Q: What chemical problem does this site on glycerol dehydratase from Bacillales pose for a binder?

A: Hydrophobic side chains lie beside charged ones and exposed loop backbone. A binder has to cover the greasy parts without stripping water from polar groups and leaving them unpaired. Every structure and outcome here is computed by a predictive model, and none is measured.

Q: The target sequence is: MNKSSIYITILYNSALPPNQIQEVCAGLEEEGVPFLLQKWDKAGSFIELGKEAASRSPLEVGIGIDQNEDLCVHHDKLKQEEPYLQDKLQNGRTLGKNAARLIKGLPLSL

The starting design, an 80-residue minibinder, is: SNMTLKEIVEEFRAVAEELKEELRAQLRKGEISQEEAVRRFKKVMDKYWDMLQEVDEPGKRPYEVQFLNIAAQVFLSFMQ

The two are predicted to dock like this:
Amino acid sequence: MNKSSIYITILYNSALPPNQIQEVCAGLEEEGVPFLLQKWDKAGSFIELGKEAASRSPLEVGIGIDQNEDLCVHHDKLKQEEPYLQDKLQNGRTLGKNAARLIKGLPLSL
Amino acid sequence: SNMTLKEIVEEFRAVAEELKEELRAQLRKGEISQEEAVRRFKKVMDKYWDMLQEVDEPGKRPYEVQFLNIAAQVFLSFMQ
């Protein structure tokens, strides 16, 4: 199949171990949402990375993961300080599933 | 405008469904690309988003989430 123009972007700090990033990806794959992984070599919080990832995403949804192993799901239209979801990277598989469920129209807790 | 948050989201839902079907038909015929479908839908989405932001009511967050979920489902439908 040719390259899709429909995906969400995941921006992750380059210092993070690939195995843990892979768990976030596994969560998305289980729910069938395409993604593009991109490294981030600069300083930045998980919220800043999530918002930037959303801005790069054709779906306007993005995931940011910072060097402190904090991550969020964000949207280009939401206020910077108000991501959809946030969690720790140790829960990355669950967060990946919930990001996909968010996109599929499942309600967010809260 | 005197529309409520709920009314704007429901109007967007109806308009989005109609536009989704139109754009999907054009995609299947090869008349437009996925990128063009996304661009066309974003124009309508941005209009309704601005209307939603202008409403002076508390408790916007659940309606914003609803709105953005509708939009995301439309974008995902362009893969099919």

What does Phe78Lys do to this binder?

A: Phe78, in the loop after helix 3, only grazes target Ile6. With lysine, computed binding goes down. Lys78 also grazes that isoleucine, but binder Gln34 loses its hydrogen bond to the backbone of target Ser5, and binder Met79 leaves target Ile6 and Pro34. The substitution may shift how this edge of the binder sits.

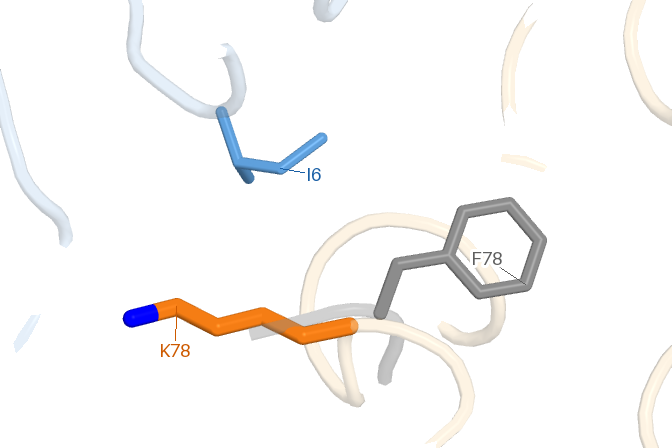
Phe78Lys beside target Ile6, with the old side chain gray, the new one orange and the target blue. Throughout, dashed lines are the polar contacts of just the one model drawn; the description keeps to bonds found in a majority of the models.

Q: What about Asp46Trp with Glu64Tyr?

A: Asp46, on helix 2, forms a salt bridge with target Lys77, close to the like charge of target Glu60. Glu64, on helix 3, brushes target Leu78. Computed binding goes down sharply. The binder cannot be placed reliably, so there are no new contacts to interpret. Losing the salt bridge is a plausible cause, though either substitution could be responsible.

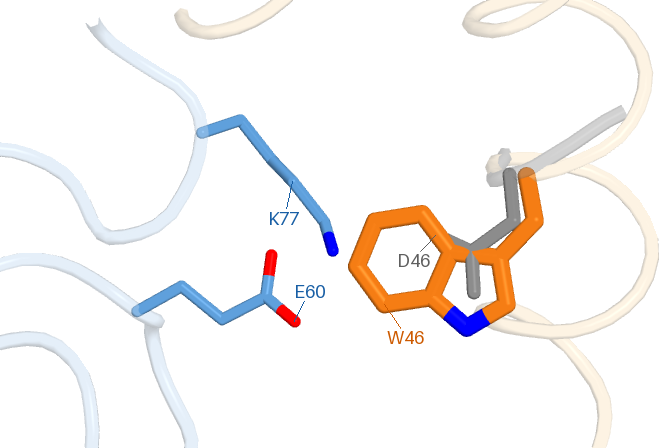
Asp46Trp with target Glu60 and Lys77.

Q: And Met45Asp with Phe78Ile?

A: Met45, on helix 2, rests against target Lys77, while Phe78 skims target Ile6. The pair sends computed binding down. Asp45 makes a salt bridge with target Lys77 but sits near target Glu60, and Ile78 has no lasting contact. Binder Gln34 loses its hydrogen bond, and binder Phe75 leaves target Leu59. Repulsion and lost packing may outweigh the new bridge.

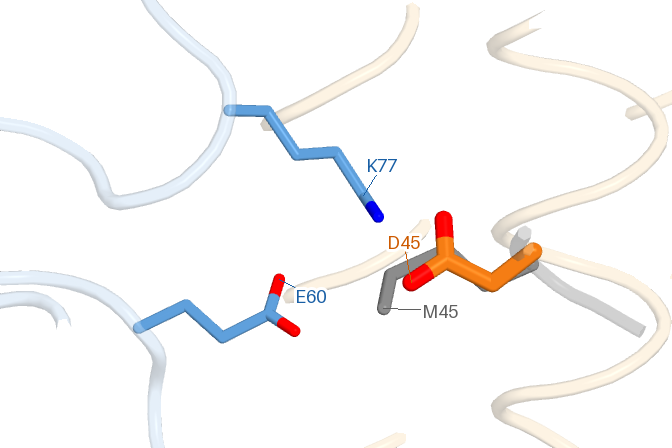
Met45Asp with target Glu60 and Lys77.

Q: How do Asp46Glu and Phe78Val fare?

A: Asp46 pairs with target Lys77, and Phe78 lightly touches target Ile6. Computed binding goes down here too. Glu46 keeps the salt bridge, but Val78 finds no steady partner and binder Lys42 stops packing against target Glu60. Binder Gln34 loses its hydrogen bond, as in each design replacing Phe78, which hints that the ring helps seat the binder. The longer acid may also contribute.

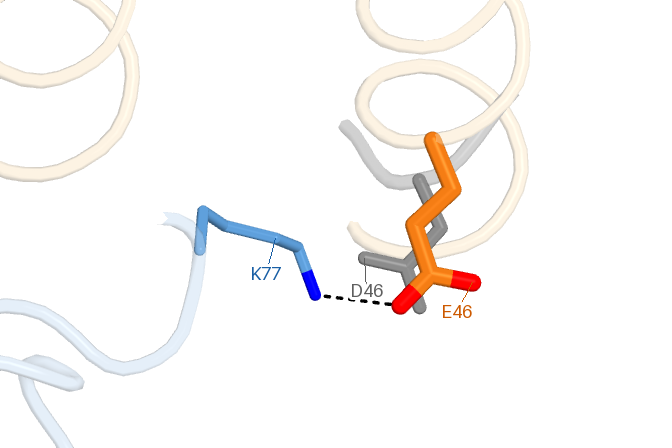
Asp46Glu beside target Lys77.

Q: What happens with Glu35Leu?

A: Glu35, on helix 2, just reaches target Ser5. Computed binding stays about level. Leu35 lies against target Ser5 and Pro58, but this patch may be too peripheral for the extra packing to matter. The start remains the best design so far.

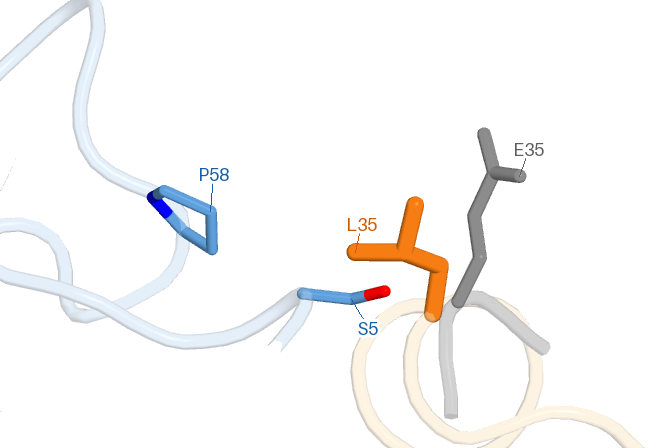
Glu35Leu with target Ser5 and Pro58.

Q: And Lys42Tyr?

A: Lys42, on helix 2, lies along target Glu60 and forms a salt bridge with it. Tyrosine takes computed binding down. It still packs against that glutamate and adds a hydrogen bond to the backbone of target Pro58, but a neutral side chain apparently cannot make up for the lost charge pair.

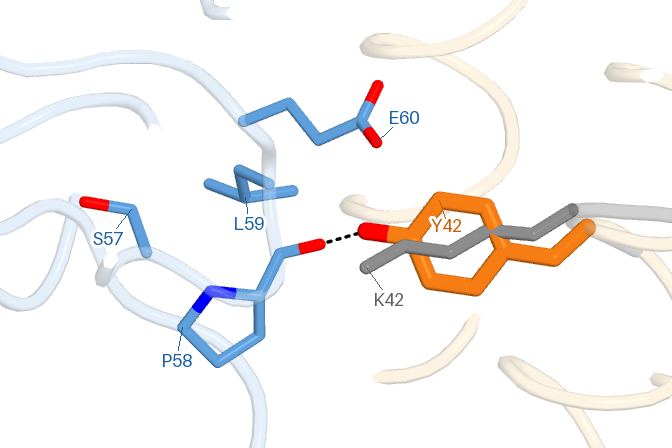
Lys42Tyr with target Ser57, Pro58, Leu59 and Glu60.

Q: What do Ala72Thr and Phe75Tyr do together?

A: Both sit on helix 3, Ala72 against target Ile103 and Phe75 against target Leu59. Computed binding goes up, and both substitutions are carried forward. The new residues keep the same partners, while binder Lys42 loses its packing on target Glu60 and nears target Lys77. These contacts do not explain the gain, and neither substitution can be credited alone.

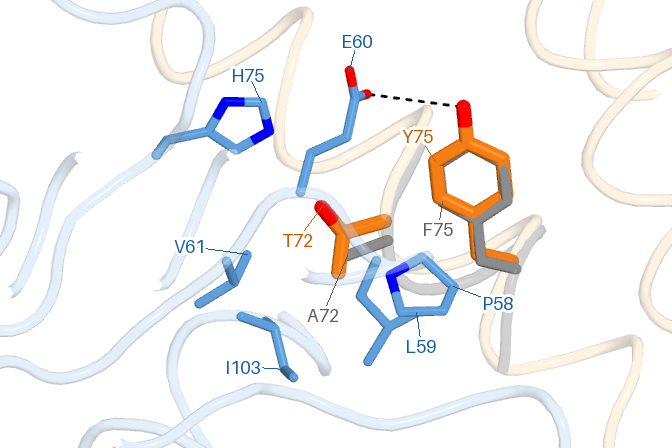
Phe75Tyr and Ala72Thr amid target residues including Leu59 and Ile103.

Q: From there, what does Leu68Phe do?

A: Leu68, on helix 3, nestles among target His75, Lys77 and Leu78. With phenylalanine, computed binding goes up, making this the best design so far. The ring keeps those partners and reaches target Tyr84, and binder Asn69 gains packing against target Lys104 and Gly105. Fuller coverage may explain the gain, although some contacts lapse, including binder Leu76 with target Ile103.

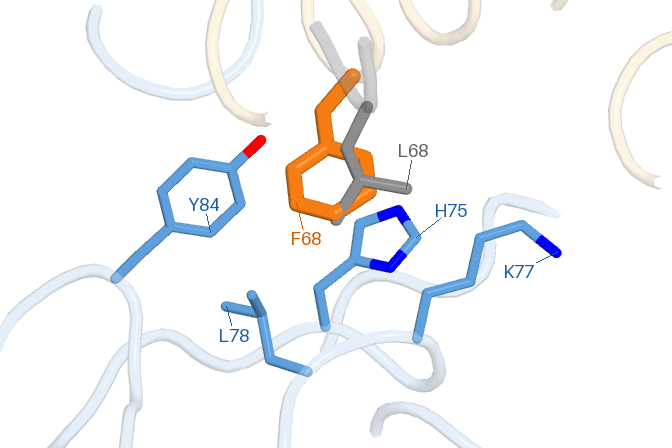
Leu68Phe with target His75, Lys77, Leu78 and Tyr84.

Q: What about Phe68Leu with Asn69Leu?

A: Phe68 covers the patch just described. Its neighbor Asn69 hydrogen-bonds to the backbone of target Leu102 and Ile103 and touches target Lys104 and Gly105. Computed binding goes up again, and both leucines are kept. Leu68 lets go of target Tyr84, while Leu69 settles against that ring and target Leu102.

Only Asn69Leu separates this design from the one that introduces Thr72 and Tyr75, so it accounts for the gain over that design. Burying nonpolar surface here probably pays more than hydrogen bonds that must compete with water.

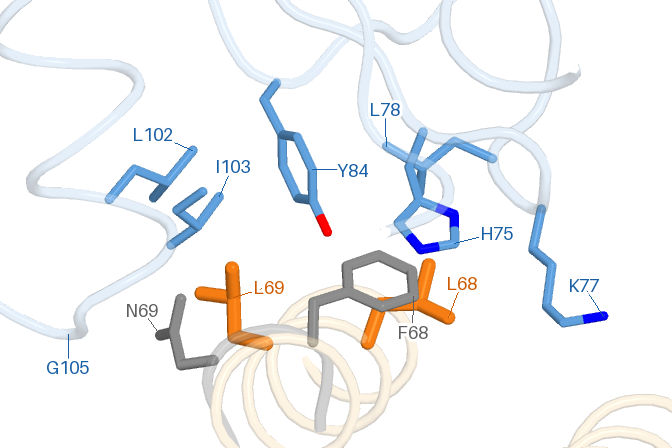
Phe68Leu and Asn69Leu amid target residues including His75, Leu78, Tyr84 and Leu102.

Q: How do Asp46Trp and Trp49Met turn out?

A: Both helix 2 residues engage target Lys77, Asp46 through charge and Trp49 through packing. Computed binding goes down steeply. Trp46 and Met49 scarcely reach the lysine, and binder Met45 loses its hold on it too. That lysine seems to favor an acid at its tip and nonpolar cover along its stem. Both designs containing Asp46Trp fall far, but neither isolates it.

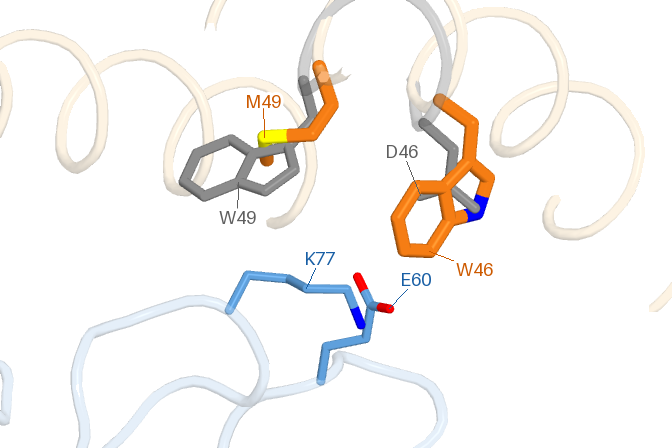
Asp46Trp and Trp49Met with target Glu60 and Lys77.

Q: And Leu76Tyr?

A: Leu76, on helix 3, touches target Leu59, Ile103 and Lys104. The substitution brings computed binding down. Tyr76 keeps target Ile103 and Lys104 but loses target Leu59, suggesting that a branched aliphatic side chain spans this gap better than a long, flat ring with a polar tip.

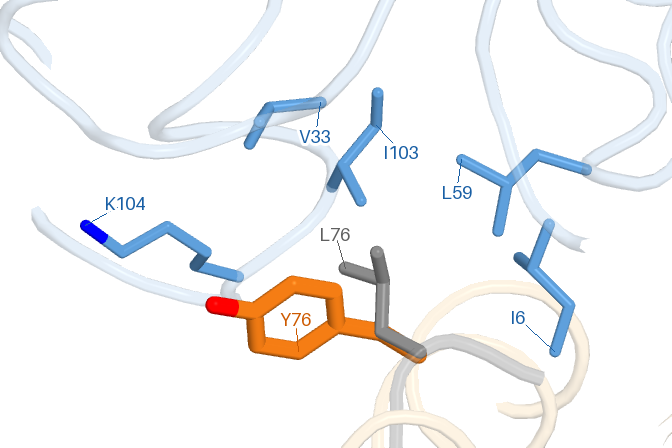
Leu76Tyr amid target residues including Leu59, Ile103 and Lys104.

Q: What does Thr72Phe do?

A: Thr72 sits against target Ile103. Computed binding goes down by a large margin. The ring reaches target Ile8, Leu59, Val61 and Ile103, but binder Leu69 loses target Tyr84 and Leu102, and binder Leu76 loses target Leu59. The bulk probably props helix 3 away from the surface, so one residue gains contacts at its neighbors' expense.

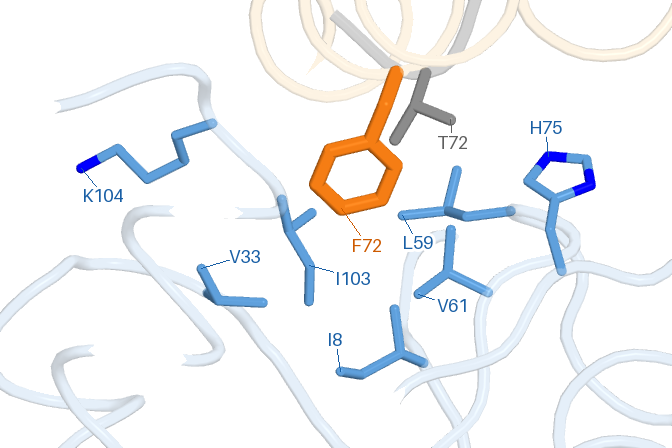
Thr72Phe amid target residues including Ile8, Leu59, Val61 and Ile103.

Q: What about Met45Ala with Leu69Val?

A: Met45 leans on target Lys77, and Leu69 on target Tyr84 and Leu102. For this pair, computed binding goes down. Ala45 makes no consistent contact, Val69 only skims its surroundings, and binder Leu76 loses target Ile103. Both replacements seem too short to reach their partners well, though their shares of the loss are unknown.

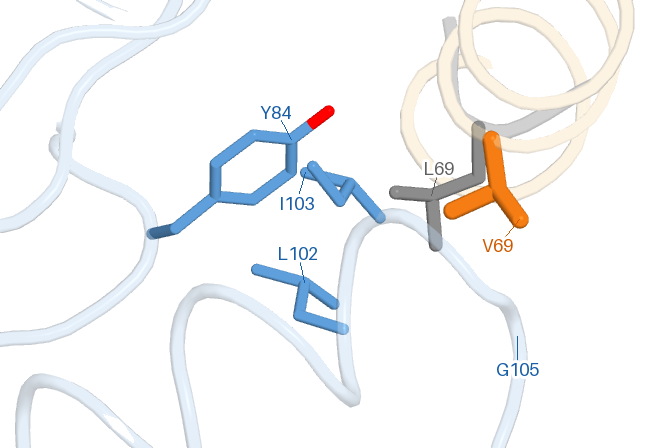
Leu69Val with target Tyr84, Leu102, Ile103 and Gly105.

Q: And Thr72Ser with Met79Pro?

A: Thr72 contacts target Ile103, and Met79, in the terminal loop, contacts target Ile6 and Pro34. Computed binding goes up, so this becomes the best design so far. Ser72 keeps its predecessor's partner, while Pro79 has no stable one. Binder Leu69 gains packing against target Ile103, binder Phe78 against target Ile6, and binder Lys42 against target Glu60. Serine may let the helix settle closer, or proline may steady the loop; the two effects cannot be separated.

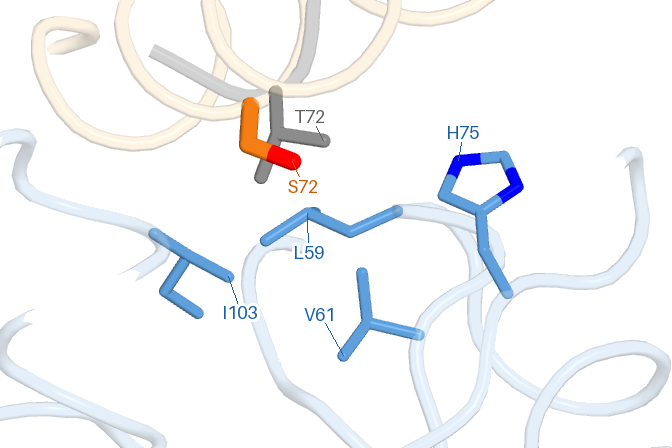
Thr72Ser with target Leu59, Val61, His75 and Ile103.

Q: What happens with Gln34Ser and Arg61Ile?

A: Gln34, on helix 2, hydrogen-bonds to the backbone of target Ser5. Arg61, on helix 3, hydrogen-bonds to the backbone of target Glu82 and Pro83, and also packs and forms a salt bridge with that glutamate. Replacing them sends computed binding down. Ser34 hardly reaches target Ser5, and Ile61 retains only packing against target Glu82. Losing one or both polar anchors is the likely cause.

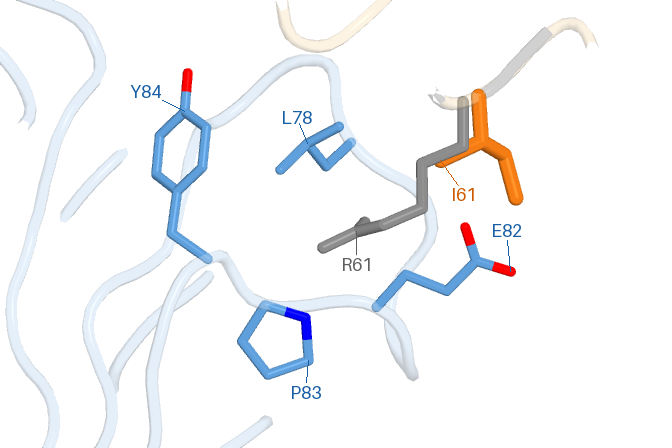
Arg61Ile with target Leu78, Glu82, Pro83 and Tyr84.

Q: How do Ala14Gln and Tyr75Leu fare?

A: Ala14, on helix 1, has no regular contact with the target, and Tyr75 rests on target Leu59. Computed binding is essentially unchanged, and neither substitution is kept. Gln14 also finds no partner, while Leu75 still covers target Leu59. Binder Gln34 gains contacts with target Ser5 and Ile6 as binder Leu69 and Phe78 lose some packing. These shifts may cancel, and a ring at position 75 appears optional.

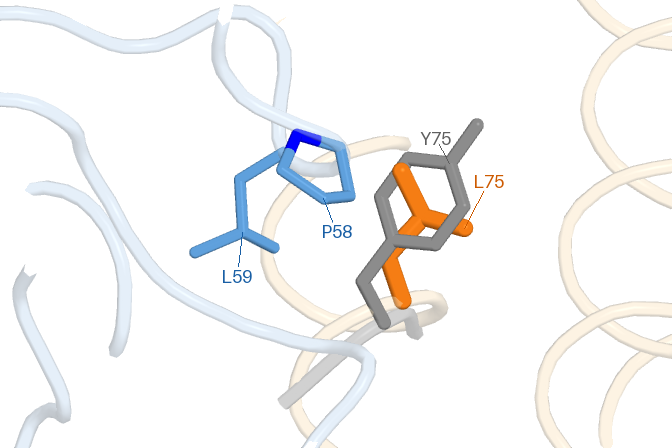
Tyr75Leu with target Pro58 and Leu59.

Q: Which design is best overall?

A: It is the one carrying Asn69Leu, Ala72Ser, Phe75Tyr and Met79Pro. Relative to the start, computed binding goes up greatly, and the interface is predicted with confidence.

Its sequence is: SNMTLKEIVEEFRAVAEELKEELRAQLRKGEISQEEAVRRFKKVMDKYWDMLQEVDEPGKRPYEVQFLLIASQVYLSFPQ

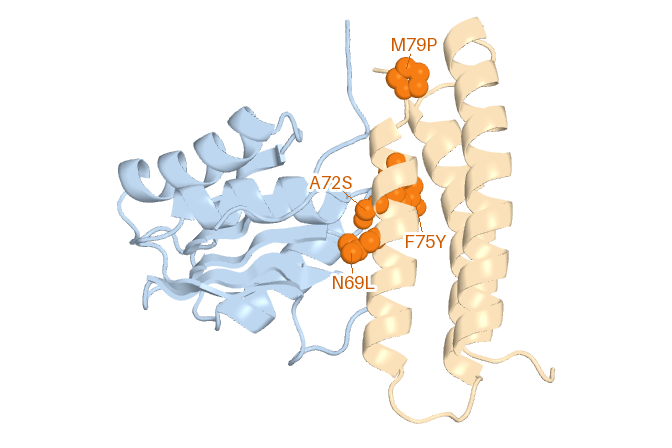
The whole final complex, with the target pale blue, the binder pale orange and the side chains that differ from the start as orange spheres.

Q: What does this target want from a binder?

A: Along binder helix 3, the predictions favor closely fitted nonpolar packing: leucine at 69 against target Tyr84, Leu102 and Ile103, and leucine at 76 between target Leu59 and Ile103. Binder position 72 does best small, as serine or threonine. Position 68 accepts leucine or phenylalanine, with the ring preferred beside binder Asn69, and position 75 takes a ring or leucine over target Leu59.

Around that core, they favor matched polar partners: binder Lys42 with target Glu60, binder Arg61 with target Glu82 and the nearby backbone, and binder Gln34 with the backbone of target Ser5. Target Lys77 is best met by binder Asp46, flanked by binder Met45 and Trp49. Several of these preferences rest on paired substitutions and are less certain.

The predictions argue against bulk at binder position 72, tyrosine at 42 or 76, replacing Phe78, and stripping the charge pairing and packing from around target Lys77.